# Substitutions in a nanobody against a DUF2922 protein

The target is a DUF2922 domain-containing protein from Bacillaceae.

Target sequence: MKTLELHFVTSAGKTARLTVEQPQEPVNPEEVKEAMQSIIDAGVFIDSEGNTYEEIKAARLVERTVTEYSLN

Starting nanobody, numbered sequentially along the chain: DVQLVESGGGLVQAGGSLRLSCAASGFYSSAHMEYWGRQAPGKGREWVSFILVSRGWIAYASSVKGRFTISRDNAKNTLYLQMNNLKPEDTALYYCAKADGSYSRGATYSWGQGTQVTVSS

Co-folded model of the target and the binder:
């Protein structure tokens, strides 16, 4: 299972994270940047303290895998 | 200009369900990003969910994940929010917003005035 993590800097200088579950692939970095900039420009994404999302910090495609071993 | 009209709010008991709609009036041929936000009394605004239309990317705020489902009807250009297992803390003015594909070059943002959701305990 993969998730796309979008990391922003808020108006308070802290990191805010949005997570997209099971993003449709392939993930194009330019589309990610455009989506993140749209989130900033919309001005409606606000953290719990009322701070706006102001800067793109990073984006990560995260995959978690599990390998089970039989120990019987 | 495009006007967005939210509907489907109301008074509901805890554990209940509501479905919100966000319809556009006027010309709105495509949207790049569509989202729901809410503002509870005495609190700041909070994002709830978004969809990146071109890719079908969907995200939810942690407070509503597993209970709320965002969707859209492409033929009607209508955005929905299905809210299940409602809690008193979900009480808020719910509003939608849609952004067209030219967002960074003076993109046009359309957003609604909101629909009230009140969840009684």
């Amino acid at each position: 299972m993969k998730t796309l993590e979008l990391h922003f800097v808020t108006s308070a200088g802290k990191t805010a994270r949005l997570t997209v579950e099971q993003p449709q692939e392939p993930v194009n970095p330019e589309e990610v940047k455009e989506a993140m900039q749209s989130i900033i420009d919309a001005g409606v994404f606000i953290d719990s303290e009322g701070n706006t999302y102001e800067e793109i910090k990073a984006a990560r495609l995260v995959e978690r895998t599990v390998t089970e071993y039989s120990l019987n | 200009d495009v006007q967005l009209v939210e509907s489907g709010g109301g008074l509901v008991q805890a554990g209940g369900s509501l479905r919100l709609s966000c319809a556009a009036s006027g010309f709105y041929s495509s949207a790049h990003m569509e989202y729901w936000g809410r503002q509870a009394p005495g609190k700041g605004r909070e994002w709830v969910s978004f969809i990146l239309v071109s890719r079908g990317w969907i995200a939810y705020a942690s407070s509503v994940k597993g209970r709320f489902t965002i969707s859209r009807d492409n033929a009607k250009n209508t955005l929905y929010l299905q809210m299940n297992n409602l809690k008193p803390e979900d009480t808020a003015l719910y509003y939608c917003a849609k952004a067209d594909g030219s967002y960074s070059r003076g993109a046009t943002y359309s957003w609604g005035q909101g629909t009230q959701v009140t969840v009684s305990s």

All structures and binding effects described here are computed, not measured.

## 1. Tyr35→Trp, Tyr103→Arg, Tyr109→Phe

In the presence of Tyr35→Trp, Tyr103→Arg and Tyr109→Phe, predicted binding appears essentially unaffected. Either ring at CDR1 position 35 lies against the target's Ala42, Val44 and Phe45. In CDR3, Arg103 keeps contact with target Glu34 but leaves Ser38, while Phe109 gives up a hydrogen bond to the Ser38 backbone and picks up contact with Asp41. These small changes may cancel. The starting design remains the template, the best design so far and the basis for the next mutant.

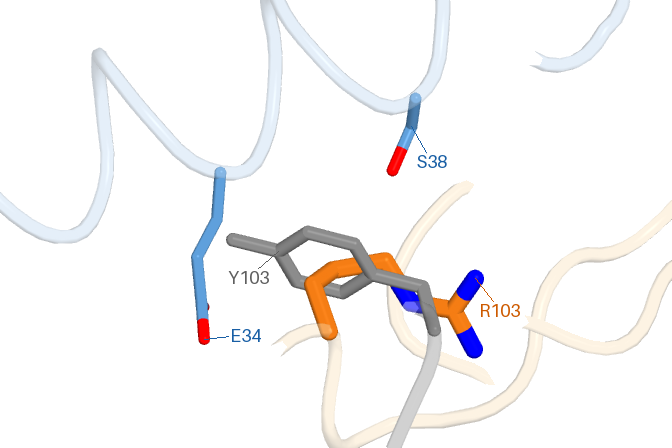
Tyr103→Arg near target Glu34 and Ser38, with the old side chain overlaid in gray, the new one in orange and target residues in blue. Dashes in these pictures mark polar contacts in a single prediction; the text follows the consensus of the predictions, so the two can differ.

## 2. Tyr35→His, Phe50→Asn, Tyr103→Phe

With Tyr35→His, Phe50→Asn and Tyr103→Phe applied, binding is predicted to be reduced, and the template stays. The mutant cannot be placed reliably on the target. In the template, Tyr35 and Phe50 together cover target Ile39, Ala42, Val44 and Phe45, so smaller, polar replacements plausibly suit this hydrophobic patch poorly.

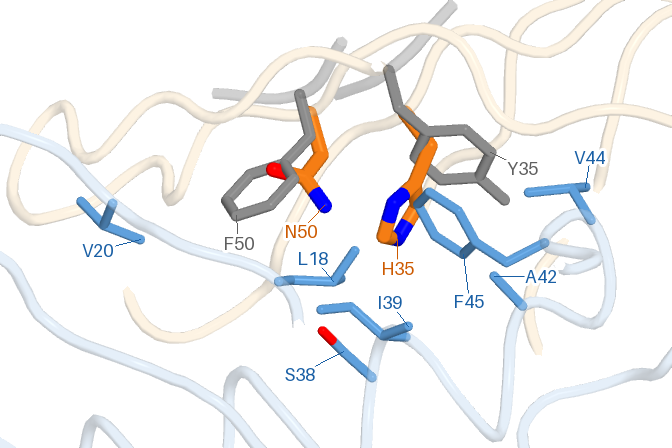
Tyr35→His and Phe50→Asn, with target residues including Ile39, Val44 and Phe45.

## 3. Leu52→Tyr

Set against the template, the Leu52→Tyr mutant is far superior in predicted binding. The CDR2 leucine only grazes target Ala35, whereas tyrosine lies along the helix at Glu31, Glu34 and Ala35 and hydrogen-bonds to Glu34. Its greater reach and hydroxyl probably explain the gain, which comes despite binder Arg55 losing a hydrogen bond to the target's Gln24 backbone. This mutant becomes the template.

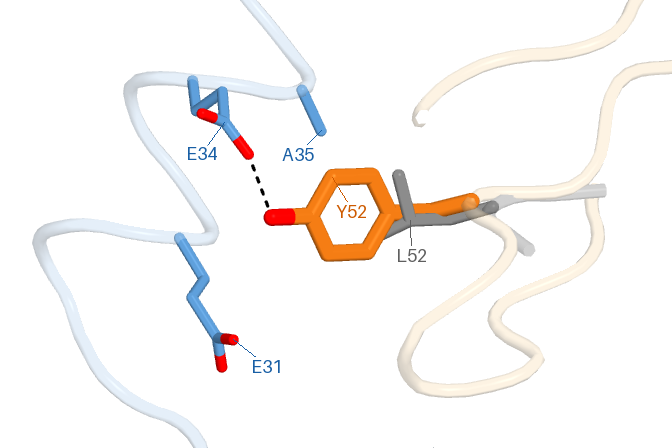
Leu52→Tyr beside target Glu31, Glu34 and Ala35.

## 4. His32→Ile, Trp57→Tyr, Tyr109→Trp

In the mutant carrying His32→Ile, Trp57→Tyr and Tyr109→Trp, the binder's modelled hold is much weaker, and the set is dropped. There is no trustworthy structure from which to read new contacts. One suspect is the loss of Trp57, whose large ring covers target Leu4, Val20, Pro23, Val27 and Val32, but this mutant cannot separate the substitutions.

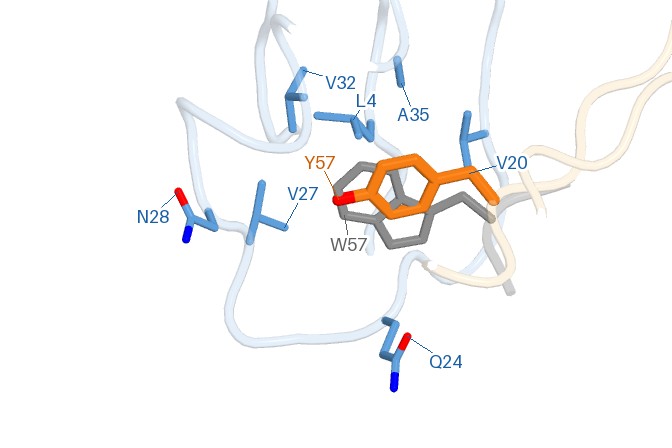
Trp57→Tyr among target residues including Leu4, Val20, Gln24, Val27 and Val32.

## 5. His32→Ile, Met33→Ala, Ala99→Arg

In the presence of His32→Ile, Met33→Ala and Ala99→Arg, computed binding appears enhanced. Ile32 touches target Glu34 as histidine did, and Ala33 gives up methionine's packing against Ala35 and Ile39. Where Ala99 scarcely reached the target, arginine hydrogen-bonds to Ser38 and forms a salt bridge with Asp41. These polar links may outweigh the lost packing, which includes that of binder Tyr103. All three substitutions are carried forward.

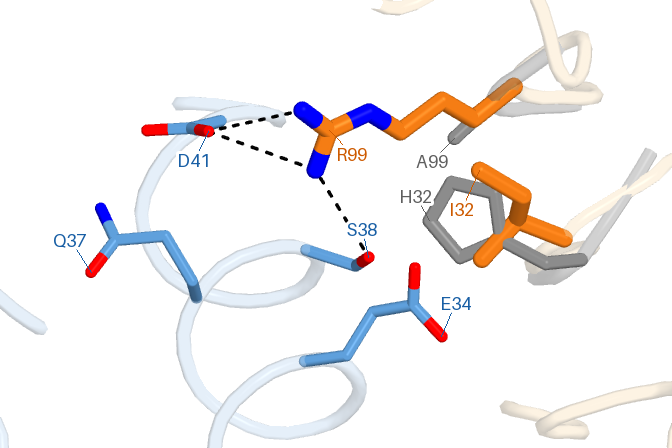
Ala99→Arg and His32→Ile with target Glu34, Gln37, Ser38 and Asp41.

## 6. Tyr52→Met, Ile58→Val, Arg99→Asn

With Tyr52→Met, Ile58→Val and Arg99→Asn applied, binding is expected to fall sharply, so the template stands. Met52 retains target Ala35 but loses Glu31 and Glu34, Asn99 makes no lasting contact, and position 58 stays peripheral. The likely cost is the loss of polar bonds to the acidic helix, which new hydrogen bonds from binder Tyr35 and Arg55 apparently cannot offset.

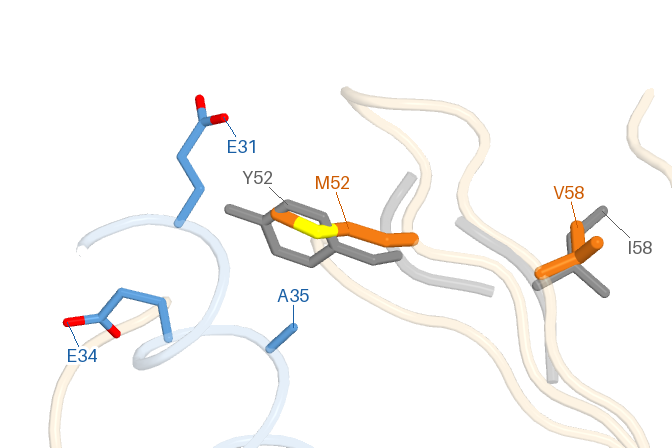
Tyr52→Met and Ile58→Val with target Glu31, Glu34 and Ala35.

## 7. Tyr52→Gly, Ile58→His, Tyr109→Lys

Compared with the template, the mutant with Tyr52→Gly, Ile58→His and Tyr109→Lys is far inferior in predicted binding and is discarded. Its placement is uncertain, leaving only the old contacts to reason from. Glycine removes the side chain that bonds to target Glu34, and lysine replaces a ring resting on Asp41 and Ala42. Either could loosen the grip on the helix.

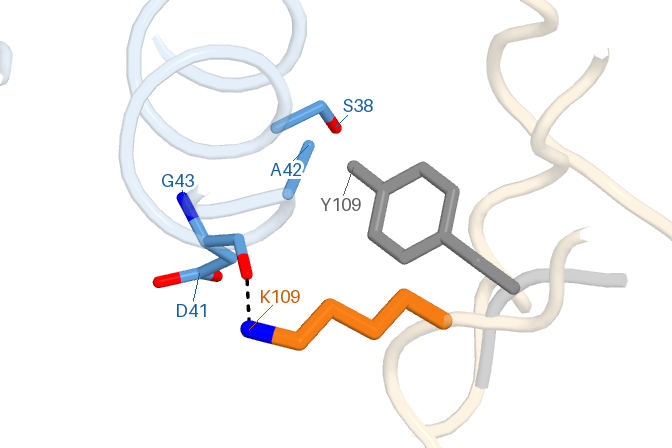
Tyr109→Lys near target Ser38, Asp41, Ala42 and Gly43.

## 8. Tyr52→Ile, Ser54→Pro, Arg55→Ser

In the mutant with Tyr52→Ile, Ser54→Pro and Arg55→Ser, the predicted hold is much weaker, and the template is kept. Ile52 reaches only target Ala35. Ser55 loses arginine's salt bridge to target Glu31 and its hydrogen bond to the Pro26 backbone, while position 54 remains marginal. The shorter side chains at 52 and 55 probably leave CDR2 poorly matched to the target's glutamates.

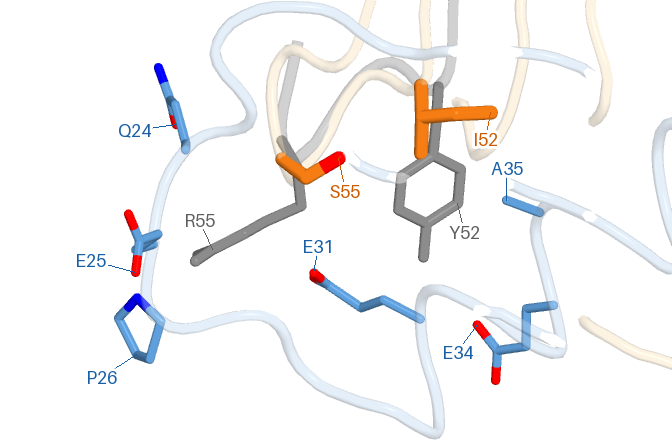
Arg55→Ser and Tyr52→Ile with target residues including Pro26, Glu31, Glu34 and Ala35.

## 9. Ser54→Tyr

In the presence of Ser54→Tyr, modelled binding appears diminished, so serine stays. Tyrosine rests against target Glu31, which serine only brushed, and binder Lys65 gains a salt bridge to target Glu21. These added contacts do not explain the decline.

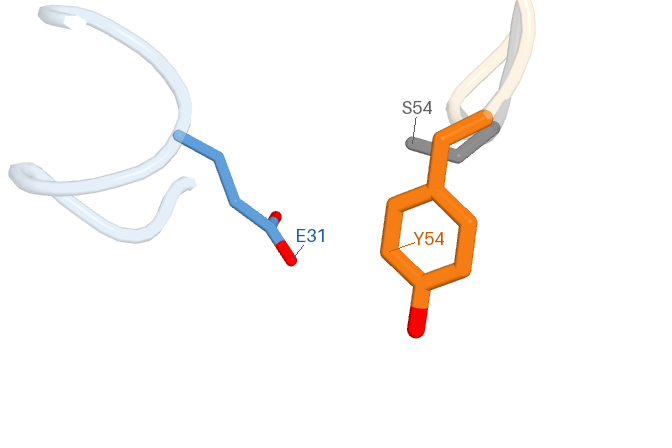
Ser54→Tyr beside target Glu31.

## 10. Arg55→Ala, Arg99→Tyr, Tyr109→Trp

With Arg55→Ala, Arg99→Tyr and Tyr109→Trp applied, predicted binding is greatly reduced, and none is kept. Ala55 cannot form the salt bridge to target Glu31, and Tyr99 touches Ser38 but loses the bridge to Asp41. Trp109 here contacts only target Ala42. Removing positive charges opposite an acidic surface is a plausible cause, though the individual shares are unknown.

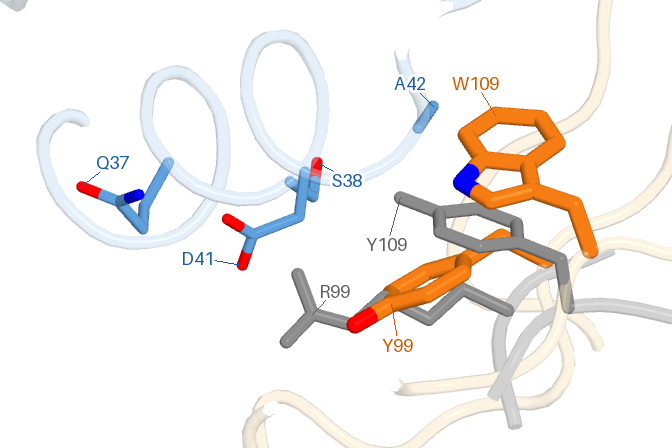
Tyr109→Trp and Arg99→Tyr with target Gln37, Ser38, Asp41 and Ala42.

## 11. Trp57→Tyr

Set against the template, the Trp57→Tyr mutant shows far inferior computed binding. Tyrosine still meets target Leu4, Val20, Pro23 and Val32, but loses Val27, Glu31, Ala35 and the hydrogen bond to the Gln24 backbone. An aromatic ring alone seems insufficient: the site appears to favor the breadth of the indole and the position of its NH donor. Trp57 is retained.

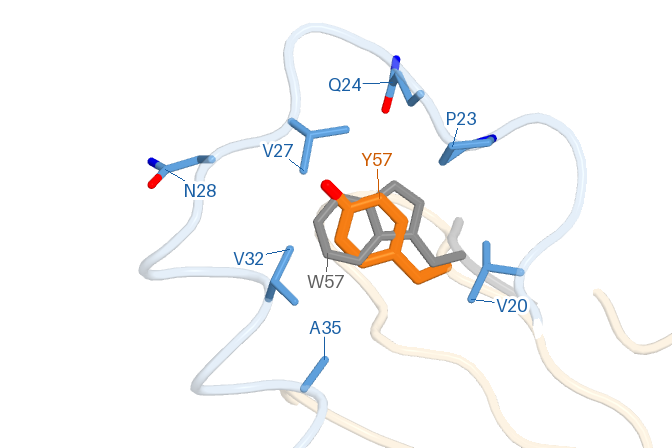
Trp57→Tyr among target residues including Val20, Pro23, Gln24, Val27 and Val32.

## 12. Arg99→Ala, Tyr103→His, Tyr109→Trp

In the mutant combining Arg99→Ala, Tyr103→His and Tyr109→Trp, the hold is predicted to be much weaker, leaving the template as it is. Ala99 loses the bonds to target Ser38 and Asp41. Position 103 has no persistent contact before or after, and Trp109 preserves tyrosine's contacts while adding packing against Ser38. That points to the missing arginine as the likeliest cause.

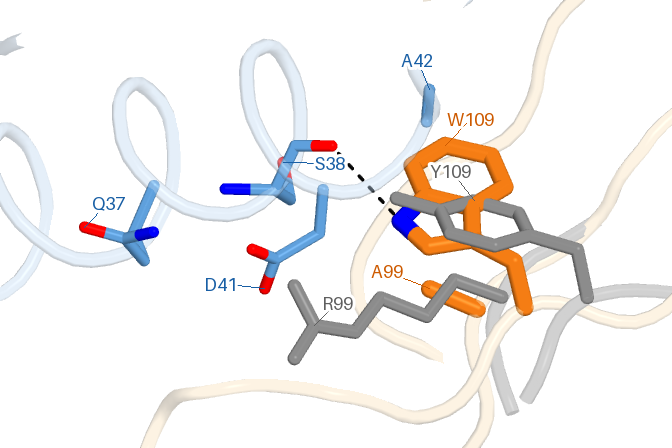
Tyr109→Trp and Arg99→Ala with target Gln37, Ser38, Asp41 and Ala42.

## 13. Arg55→Ala

In the presence of Arg55→Ala alone, predicted binding appears greatly diminished. The salt bridge to target Glu31 and the hydrogen bond to the Pro26 backbone disappear. Neighbors in the binder suffer too: Tyr52 loses contact with target Glu31, and Trp57 its hydrogen bond to Gln24. Arg55 may therefore help seat the whole CDR2 loop as well as supply charge, and it stays.

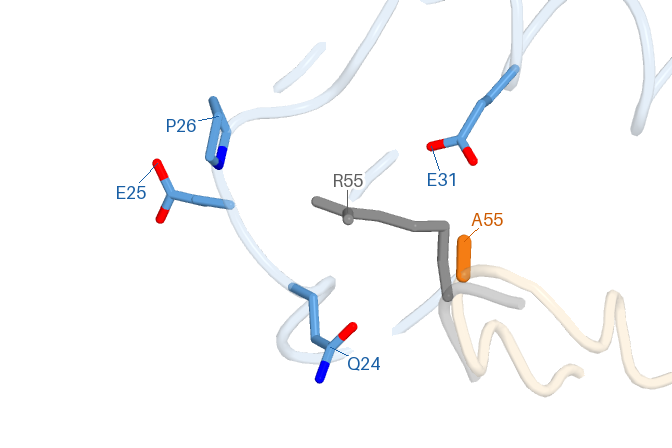
Arg55→Ala near target Gln24, Glu25, Pro26 and Glu31.

## 14. Ile58→Ala

With Ile58→Ala applied, binding is expected to be roughly maintained. Both side chains merely skim the target strand at Thr19, Val20 and Glu21, which suggests that isoleucine's bulk adds little to the interface. With no clear gain, the template keeps Ile58.

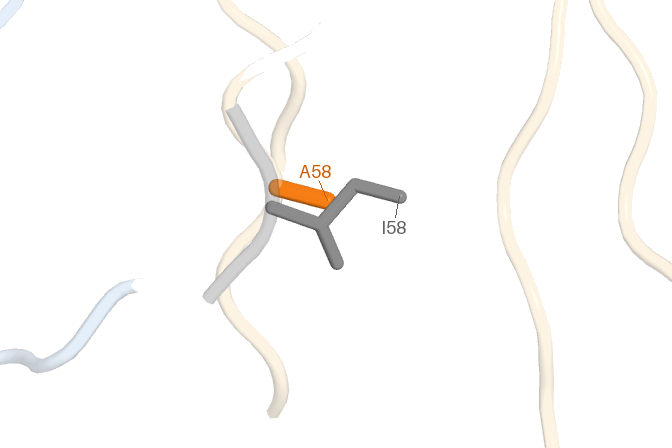
Ile58→Ala, with no target residue close enough to be drawn.

## 15. Gly101→Arg, Gly106→Pro, Tyr109→Trp

Against the template, the mutant with Gly101→Arg, Gly106→Pro and Tyr109→Trp is superior in modelled binding. Arg101 forms a salt bridge with target Glu34 where glycine had no stable contact. Trp109 keeps the hydrogen bond to the target's Ser38 backbone and covers Ser38 as well as Asp41 and Ala42. Pro106 does not engage the target, although it might stiffen CDR3. The new charge pair is an attractive explanation, but it is not tested alone. All three substitutions enter the template.

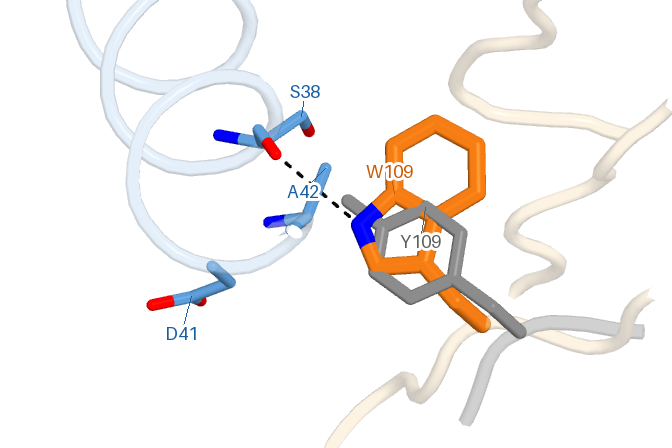
Tyr109→Trp beside target Ser38, Asp41 and Ala42.

## 16. Arg99→Ser

In the Arg99→Ser mutant, the binder's computed hold is weaker. Serine loses the contacts with target Ser38 and Asp41, and binder Trp109 loses its hydrogen bond to the Ser38 backbone. Binder Arg105 now pairs with Asp41, but apparently cannot fully replace an arginine that both bonds to the helix and lies along it. Arg99 is retained.

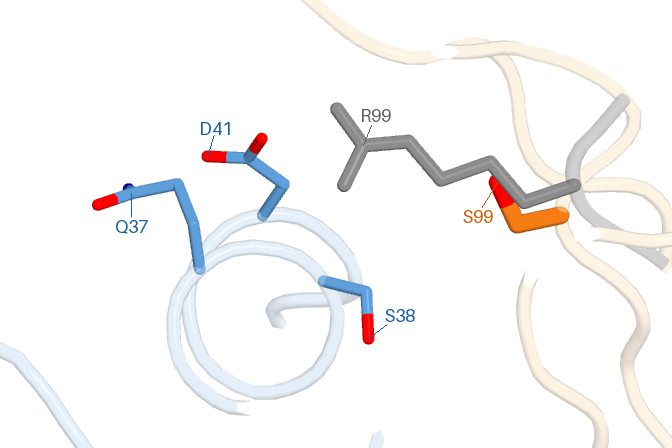
Arg99→Ser near target Gln37, Ser38 and Asp41.

## 17. Phe50→Tyr

In the presence of Phe50→Tyr, predicted binding appears about the same. The ring still sits against target Ile39 and Phe45, and tyrosine adds hydrogen bonds to the target's Ala35 backbone and Ser38. Binder Arg99 meanwhile loses its own bond to Ser38, so the change may amount to an exchange of partners. The template keeps Phe50.

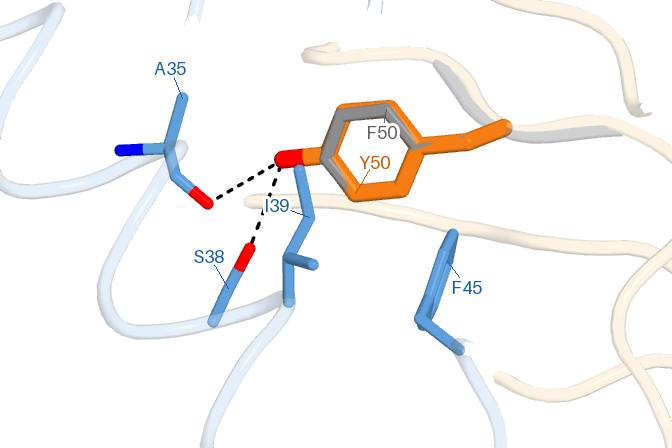
Phe50→Tyr with target Ala35, Ser38, Ile39 and Phe45.

## 18. Tyr35→Trp, Arg99→His, Trp109→His

With Tyr35→Trp, Arg99→His and Trp109→His applied, modelled binding is reduced, and the set is not adopted. Trp35 covers the same target residues as tyrosine. His99 still hydrogen-bonds to target Ser38 but, being shorter and mostly neutral, is a poor partner for Asp41, and that salt bridge goes. His109 loses its contacts with Ser38. The CDR3 changes thus seem the likelier source of the decline.

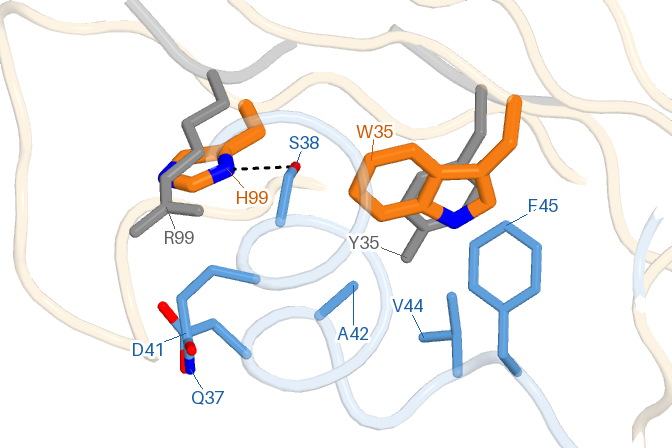
Tyr35→Trp and Arg99→His with target residues including Ser38, Asp41, Val44 and Phe45.

## 19. Ile58→Tyr

Set against the template, the Ile58→Tyr mutant is inferior in predicted binding, so isoleucine stays. Like isoleucine, tyrosine makes only glancing contact with target Thr19, Val20 and Glu21, while binder Ala59 gains contact with target Leu18. Nothing in these contacts accounts for the loss.

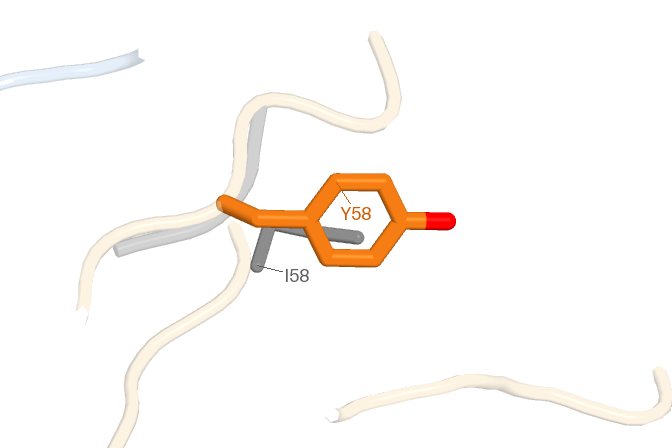
Ile58→Tyr, with no target residue near enough to be shown.

## The final design and what the target favors

The best design is mutant 15, whose modelled interface is confident and whose predicted binding is far better than the starting nanobody's. It carries His32→Ile, Met33→Ala, Leu52→Tyr, Ala99→Arg, Gly101→Arg, Gly106→Pro and Tyr109→Trp.

Final sequence: DVQLVESGGGLVQAGGSLRLSCAASGFYSSAIAEYWGRQAPGKGREWVSFIYVSRGWIAYASSVKGRFTISRDNAKNTLYLQMNNLKPEDTALYYCAKRDRSYSRPATWSWGQGTQVTVSS

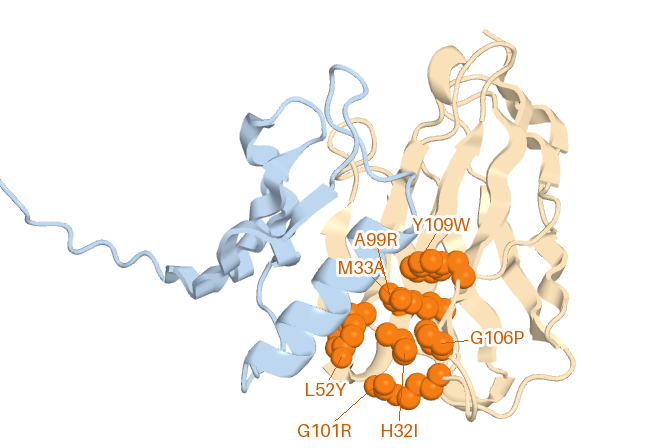
The final complex, with the target in pale blue, the binder in pale orange and side chains that differ from the start as orange spheres.

The predictions favor a binder that meets the target's acidic helix with long side chains offering positive charge or hydrogen bonds. Single substitutions support Tyr52 against target Glu34, Arg55 against Glu31, and Arg99 against Ser38 and Asp41. Arg101, paired with Glu34, and Trp109, lying over Ser38, Asp41 and Ala42, extend this coverage, although their benefit is seen only together with Pro106.

On the hydrophobic surfaces beside those acids, the predictions favor large aromatic side chains. Binder position 57 calls for tryptophan at the patch around target Leu4, Val20, Val27 and Val32. Around target Val44 and Phase45, binder Tyr35 and Phe50 join framework Trp47. Tyrosine is tolerated at 50, and tryptophan probably at 35.

The predictions argue against shortening or neutralizing Arg55 and Arg99, replacing Tyr52 with an aliphatic residue, shrinking Trp57 and, less certainly, putting small polar residues at 35 and 50. They also disfavor tyrosine at the binder's peripheral positions 54 and 58, even where it adds contact.